# Nanobody variants against pseudoazurin

The target is pseudoazurin from Rhodobacterales, a small copper protein that carries electrons.

Target sequence: MIRTMSKREFIAASAALTGSLLMSNTAVASTKYEILMLNKDPDNSKNKMIFSPRLLKVQVGDEVSFVPTDKGHNSEIIKGMLPAGAEKWKGKINKQVDVVFDTPGFYGYQCKPHANMGMIGMIVVEGDGMLDNLEEAKSVKHRGKAKKAWKALWDEADAQGLTG

Starting nanobody: EVQLVESGGGLVQAGGSLRLSCAASGFPIRYYRMGWYRQAPGKQRVVVASIFVSGSTEYSNSVKGRFTISRDNAKNTVYLQMNSLKPEDTAVYYCAKDKRIFSPPLPPSGAYWGQGTQVTVSS

Predicted complex (target, then binder):
């Protein structure tokens, strides 16, 4: 049921196929990532009230944990910044949220109390149809320091070739 | 400057136990996934155990139930308790700072390795 294909699963399937001349089917592998909710970026002390990393590329089937490493933060999806059919999340302050990604596309999220300070992030789930929600996600309006933060994040995604 | 110093290796009889330590300096480990890796003679370095920032742990199938990774963020130290040791556990064991924030897979240099500690399990 949760067996979804990813690029890492292709590599694992190749290795398991060699071994599975003695076995039936290769297991579908997924990767767990952590995004830290922080008062200060440990790698750049100028960045305050941040998700680390801010931009994360994952494959279908991967899991992301939003870890309350520092207090005072949550993670929640931003309205209009998720693919059609994908499940929203809205974590409580100081609580870990675990999300498994089934649907390719662009997922914009924020720390609600600190969004206007620029505490935002994006997960890009690779796969067929991933660009379908790009225009809608890019059109969402933001306030305060989130305006600059989102422009920078979209510029970074463009530079990495994630937006086509 | 980032440094990782492994210790606690040695010669032990099969069925025995060892506890490895990894003292980290130059960065606070609490922000990073940390791991133990091993390299047996003539083989590639492979992951043995990982401990995430959240405290979640992962183990290779060959060590599950016998090895326990732990961390002490206040002492900036990572541990590997190795029980029920087998000759096939013989390897150099390395502590690594695993990048939790990364563009995709960095060469081993991006994960910062220590010098390693030899574990030899005799039958």
């Amino acid at each position: 049921m949760i067996r979804t294909m990813s690029k890492r699963e292709f590599i694992a399937a190749s290795a398991a196929l060699t071994g599975s001349l003695l076995m039936s089917n290769t297991a579908v592998a997924s990767t767990k990532y952590e995004i830290l909710m922080l008062n200060k970026d440990p790698d750049n002390s100028k960045n305050k009230m941040i998700f680390s990393p801010r931009l994360l590329k994952v494959q279908v089937g991967d899991e992301v944990s939003f870890v309350p490493t520092d207090k005072g933060h949550n993670s929640e999806i931003i309205k209009g910044m998720l693919p059609a059919g994908a499940e929203k999340w809205k974590g409580k302050i100081n609580k870990q949220v675990d999300v498994v990604f089934d649907t390719p596309g662009f997922y914009g999220y924020q720390c609600k109390p600190h969004a206007n300070m620029g505490m935002i992030g994006m997960i890009v789930v690779e796969g067929d149809g991933m660009l379908d929600n790009l225009e809608e996600a890019k059109s969402v309006k933001h306030r305060g320091k989130a305006k600059k933060a989102w422009k920078a994040l979209w510029d970074e995604a463009d530079a990495q070739g994630l937006t086509g | 400057e980032v440094q990782l110093v492994e210790s606690g290796g040695g010669l032990v009889q099969a069925g025995g136990s060892l506890r490895l330590s990894c003292a980290a300096s130059g960065f606070p480990i609490r922000y990073y996934r940390m791991g133990w890796y091993r390299q047996a003679p003539g083989k590639q370095r492979v992951v043995v155990a990982s401990i995430f920032v959240s405290g979640s742990t992962e183990y290779s199938n060959s060590v599950k139930g016998r090895f326990t990774i732990s961390r002490d963020n206040a002492k900036n130290t990572v541990y590997l308790q190795m029980n029920s040791l087998k000759p096939e556990d013989t390897a150099v064991y390395y502590c690594a700072k695993d990048k939790r924030i990364f563009s995709p897979p960095l060469p081993p240099s991006g994960a910062y390795w220590g010098q390693g500690t030899q574990v030899t399990v005799s039958s």

The site combines target strand residues, including Thr31 through Glu34, Leu36, Leu38, Ser52 and Val67, with loop residues such as Pro42, Asp43, Pro53, Thr69 and Asp70. Numbering runs sequentially along each chain and follows no antibody scheme. All structures and outcomes here are computed predictions, not laboratory measurements.

1. Binder Tyr31 in CDR1 rests against target Leu38, Pro42 and Thr69, while its neighbour Tyr32 hydrogen-bonds to target Asp43. What follows from mutating both Tyr31 and Tyr32 to Met? Predicted binding is greatly reduced. No reliable pose emerges, suggesting that at least one tyrosine helps seat the nanobody.

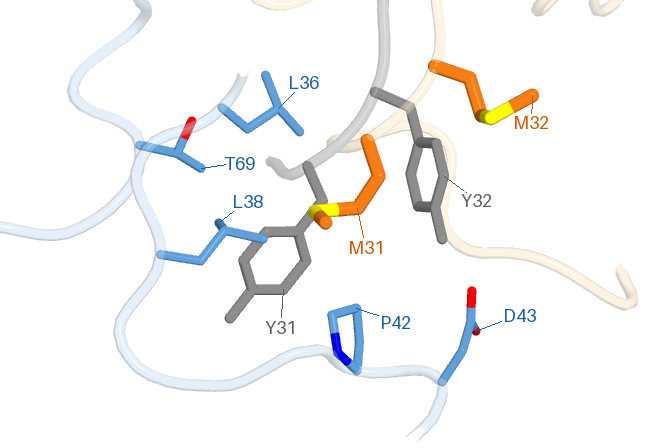
Tyr31 and Tyr32 to Met near target Leu38, Pro42 and Asp43, with old side chains gray, new ones orange and target residues blue. Here and below, any dashes link polar atoms that lie close in one sampled model; the description keeps to bonds found in a majority of the models.

2. Binder Ser54 in CDR2 hydrogen-bonds to target Glu34 and touches target Val67. How does Ser54 to Phe fare alongside Tyr31 to Glu, which replaces the ring beside target Leu38? The variant ranks far lower. It cannot be placed with confidence; charge at a nonpolar patch, bulk at position 54, or both could be responsible.

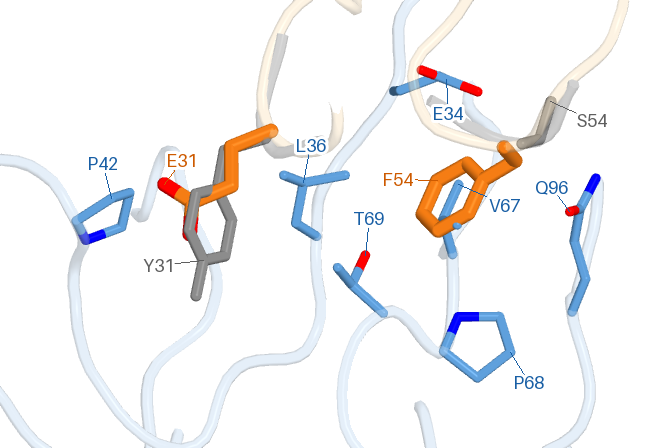
Ser54 to Phe and Tyr31 to Glu, overlaid on the earlier pose near target Glu34, Pro42 and Val67.

3. Binder Pro104 in CDR3 has no lasting contact with the target. Does Pro104 to Gly matter? Predicted binding is improved, and this becomes the best design so far. The glycine grazes target Thr31 through Tyr33, while binder Phe102 gains contact with target Leu56 and binder Pro105 with target Thr31. A freer backbone probably lets these neighbours settle.

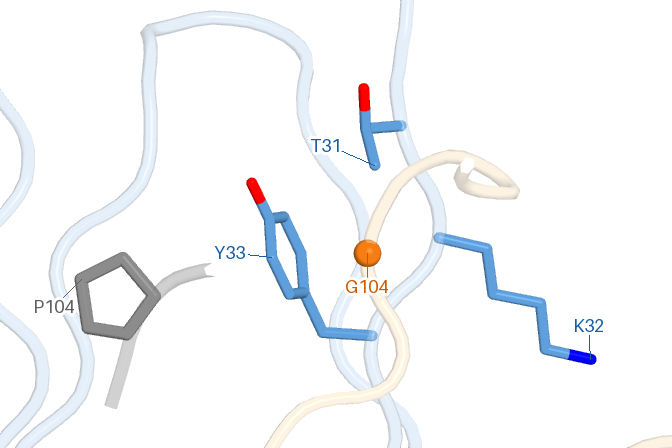
Pro104 to Gly near target Thr31, Lys32 and Tyr33, with the old binder overlaid on the new pose.

4. Binder Ile101 now only brushes target Glu34 and Ser52. What does Ile101 to His do? Predicted binding is unchanged, so isoleucine stays. Histidine meets target Pro42 and hydrogen-bonds to target Ser52, gains perhaps offset by the cost of taking a polar ring out of water.

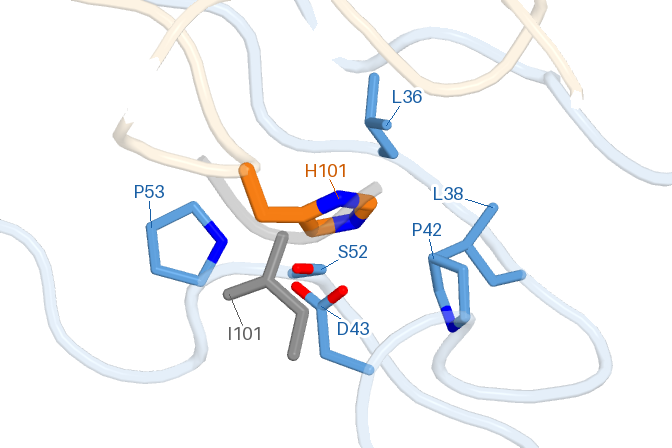
Ile101 to His near target Pro42 and Ser52.

5. Binder Ser103 lightly touches target Lys32 through Glu34, and binder Gly110 makes no steady contact. What comes of Ser103 to Gly with Gly110 to Asp? The modelled interface improves, and both mutations are carried forward. Contacts at both positions stay as they were, so they do not explain the gain, and neither mutation can be credited alone.

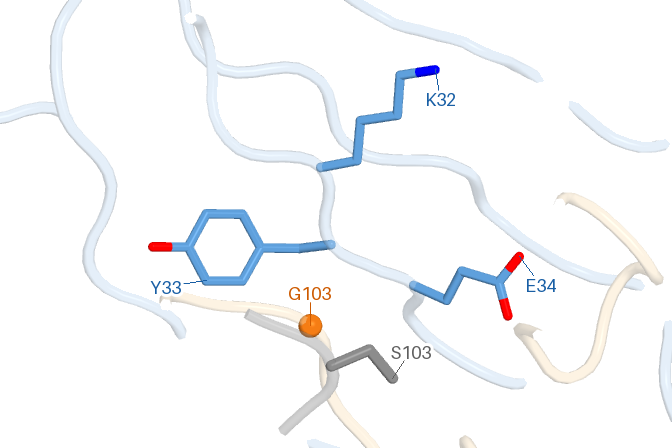
Ser103 to Gly beside target Lys32, Tyr33 and Glu34.

6. Binder Ser54 contacts target Glu34 and Val67, while binder Gly103 skims target Lys32 through Glu34. How does Ser54 to Thr with Gly103 to Tyr compare? The predicted effect is strongly negative. Threonine keeps serine's contacts and tyrosine reaches target Leu56, but the pose shifts and binder Ile101 loses target Leu36. Added bulk at either position may displace the nanobody.

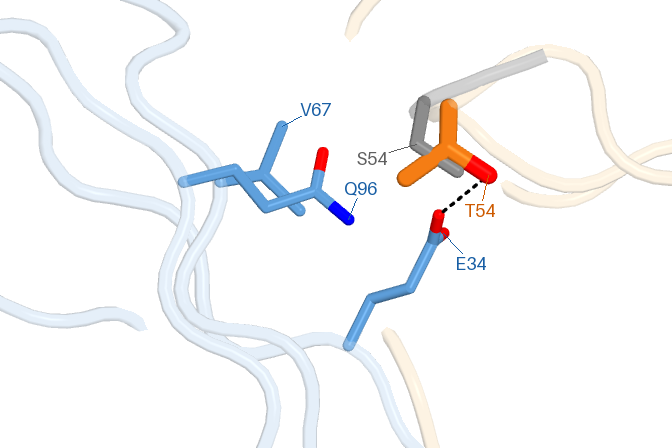
Ser54 to Thr near target Glu34, Val67 and Gln96.

7. Binder Tyr31 covers target Leu38, Pro42 and Thr69, and binder Pro105 now grazes target Thr31 and Tyr33. Where does Tyr31 to Val with Pro105 to Thr rank? It ranks lower than the best design so far. Valine retains only target Pro42, threonine finds no stable partner, and binder Phe52 leaves target Lys32. Lost packing is a likely cause, though this step cannot separate the mutations.

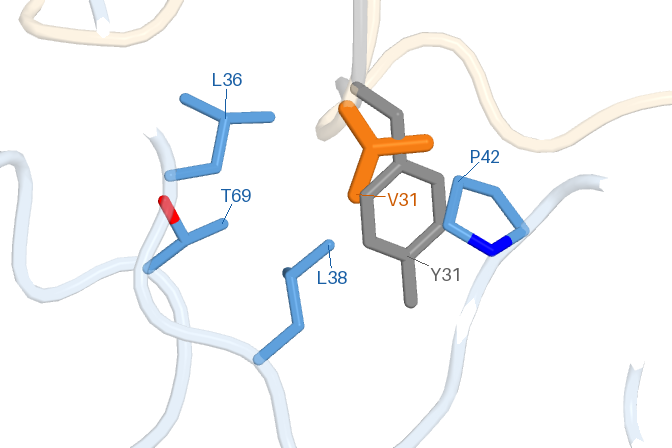
Tyr31 to Val near target Leu38, Pro42 and Thr69.

8. Binder Val53 lies against target Leu36 and hydrogen-bonds through its backbone to target Glu34. What is the effect of Val53 to Ile? The modelled interface deteriorates. Both contacts survive but the nanobody shifts, suggesting little room for an extra carbon.

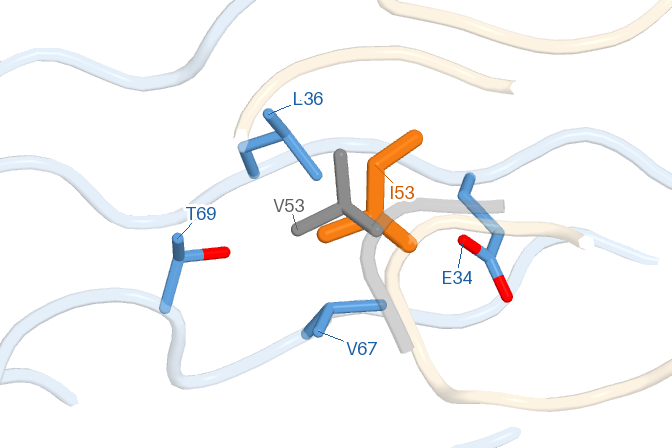
Val53 to Ile beside target Glu34 and Leu36.

9. Binder Phe102 now leans on target Pro53. What happens with Phe102 to Gly? The predicted effect is positive, making this the best design so far. Glycine itself touches the target only lightly, but binder Ile101 gains contact with target Asp43 and a backbone hydrogen bond to target Ser52. Binder Gly103 also forms a backbone-to-backbone hydrogen bond with target Glu34. Removing the ring plausibly lets CDR3 lie closer to the strands.

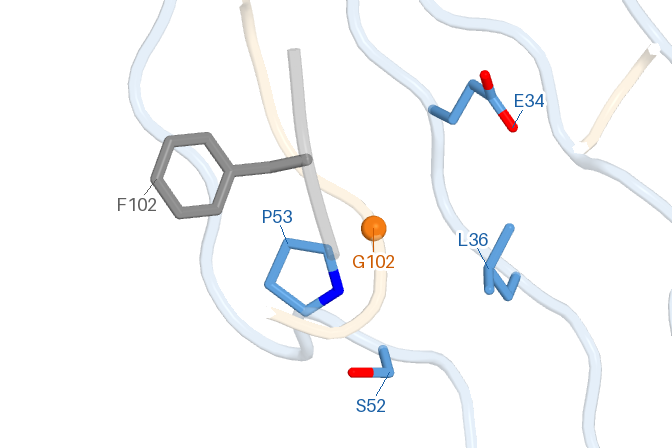
Phe102 to Gly near target Glu34, Leu36, Ser52 and Pro53.

10. Binder Ser54 touches target Val67 and bonds through its backbone to target Glu34, while binder Glu58 just reaches target Lys32. Do Ser54 to Gly and Glu58 to Asp alter the ranking? The variant ranks about level and is not kept. Both side-chain contacts disappear, but the backbone bond remains and may be the more important interaction.

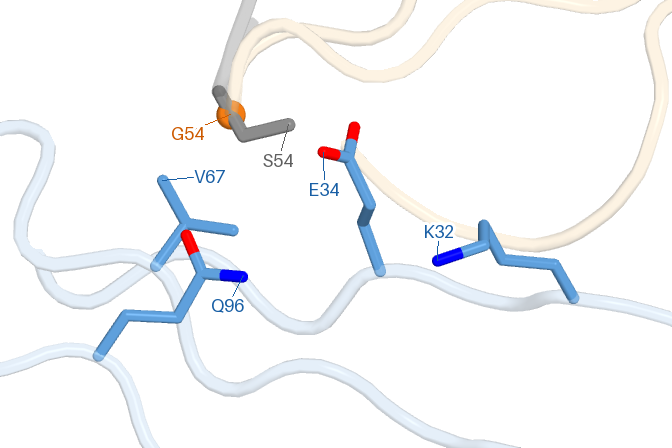
Ser54 to Gly near target Glu34 and Val67.

11. Binder Pro105 sits against target Thr31. How does Pro105 to Arg fare? Predicted binding is reduced. Arginine makes only glancing contact there, so proline's compact ring may supply useful packing or hold the loop in shape.

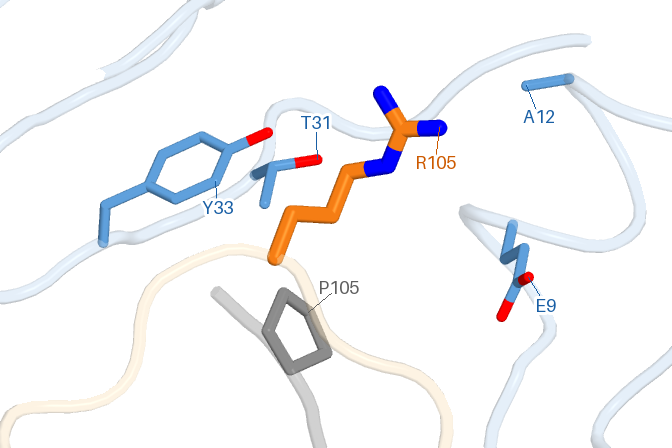
Pro105 to Arg near target Thr31 and Tyr33, with the old binder overlaid on the new pose.

12. Binder Ile101 contacts target Leu36, Pro42, Asp43 and Ser52. What does Ile101 to Arg bring? The predicted effect is neutral, and isoleucine stays. Arginine forms a salt bridge with target Asp43 but gives up target Leu36 and the backbone bond to target Ser52. The bond to target Glu34 passes from binder Gly103 to Gly102, and binder Pro105 loses its packing. Gains and losses appear to cancel.

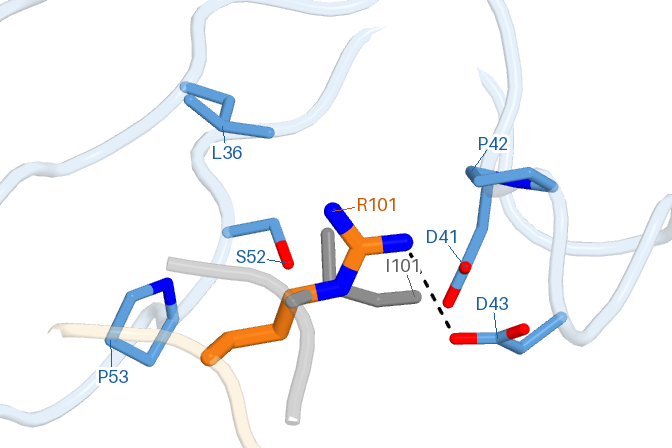
Ile101 to Arg near target Pro42, Asp43 and Ser52, with the old binder overlaid on the new pose.

13. Binder Phe52 lies across target Lys32 and Glu34. What follows from Phe52 to Lys? Predicted binding is essentially unchanged, and the mutation is set aside. Lysine keeps contact with target Glu34, and binder Val53 picks up target Thr69, so the ring seems dispensable.

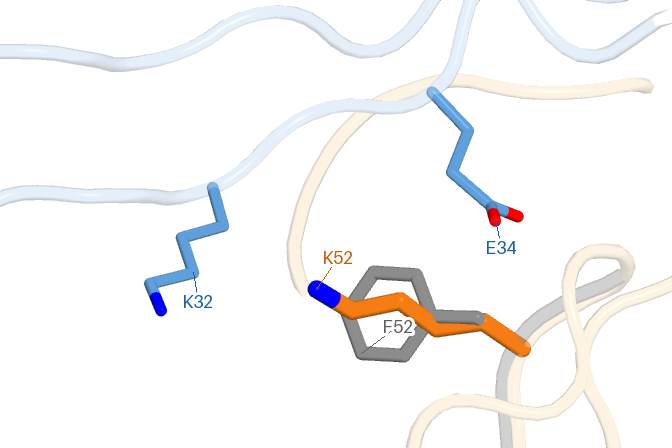
Phe52 to Lys beside target Lys32 and Glu34.

14. Binder Arg30 forms a salt bridge with target Asp70 and a hydrogen bond to the backbone of target Thr69. What does Arg30 to Asp do? The ranking holds about steady, and arginine is retained. Aspartate merely brushes target Thr69, and binder Tyr31 loses target Pro42. The contacts do not explain why these losses are tolerated.

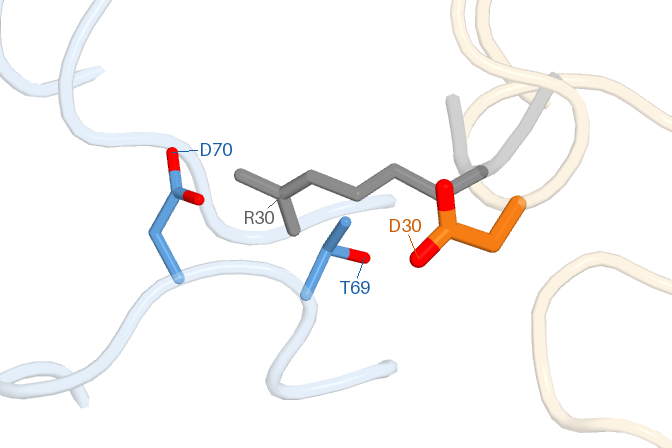
Arg30 to Asp near target Thr69 and Asp70.

15. Binder Ser54 still contacts target Glu34 and Val67. How does Ser54 to Leu compare? It ranks lower. Leucine keeps both contacts and adds target Gln96, so lost contacts are not the explanation; a large nonpolar side chain may suit this partly polar spot poorly.

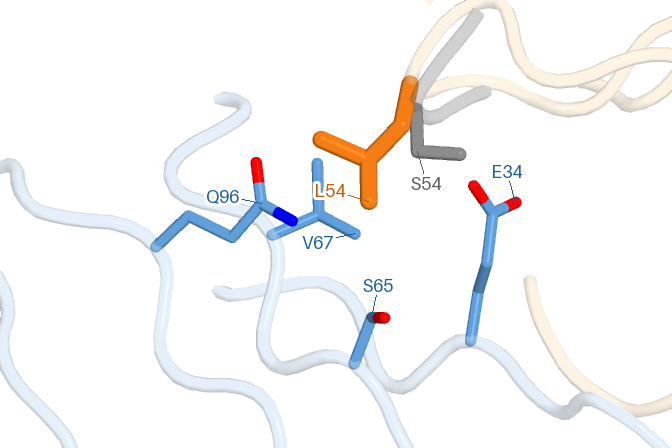
Ser54 to Leu near target Glu34, Val67 and Gln96, with the old binder overlaid on the new pose.

16. Binder Gly103 pairs its backbone with that of target Glu34. What results from Gly103 to Thr? The modelled interface deteriorates. The hydrogen bond persists, so the cost may lie in fitting a branched residue into a loop shape that glycine adopts easily.

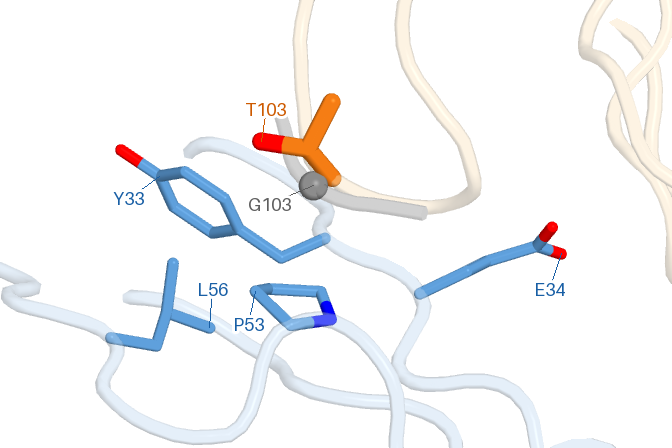
Gly103 to Thr near target Tyr33, Glu34 and Pro53.

The best design overall comes from step 9 and ranks far higher than the start, with a confidently predicted interface. It carries Phe102 to Gly, Ser103 to Gly, Pro104 to Gly and Gly110 to Asp.

Final sequence: EVQLVESGGGLVQAGGSLRLSCAASGFPIRYYRMGWYRQAPGKQRVVVASIFVSGSTEYSNSVKGRFTISRDNAKNTVYLQMNSLKPEDTAVYYCAKDKRIGGGPLPPSDAYWGQGTQVTVSS

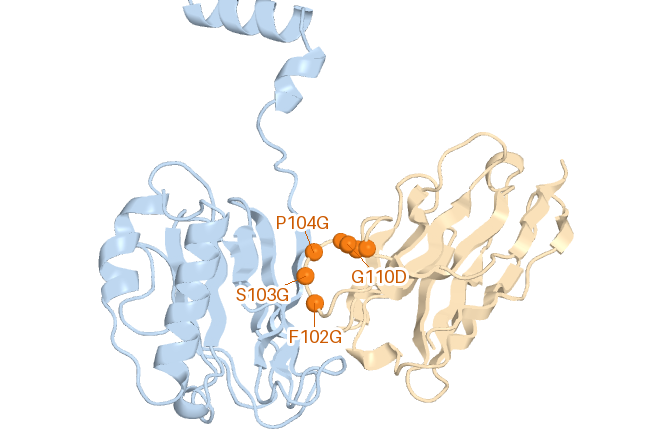
The final complex, with the target pale blue, the binder pale orange and side chains that differ from the start as orange spheres.

Against this target, the predictions favor a binder whose backbone can approach the strand around target Glu34, which hydrogen-bonds to the main chain of binder residues 53, 54 and 103. In the binder, that means glycines at 102 through 104 followed by Pro105, valine at 53 and a small residue at 54. The tyrosines at 31 and 32 appear worth keeping for packing and hydrogen bonding, although neither is mutated alone.

Binder positions 30, 52 and 101 touch the target but tolerate the polar or charged replacements tried, with no predicted gain. The changes to avoid are added bulk at binder positions 53, 54 and 103, replacement of Pro105, and loss of both CDR1 tyrosines.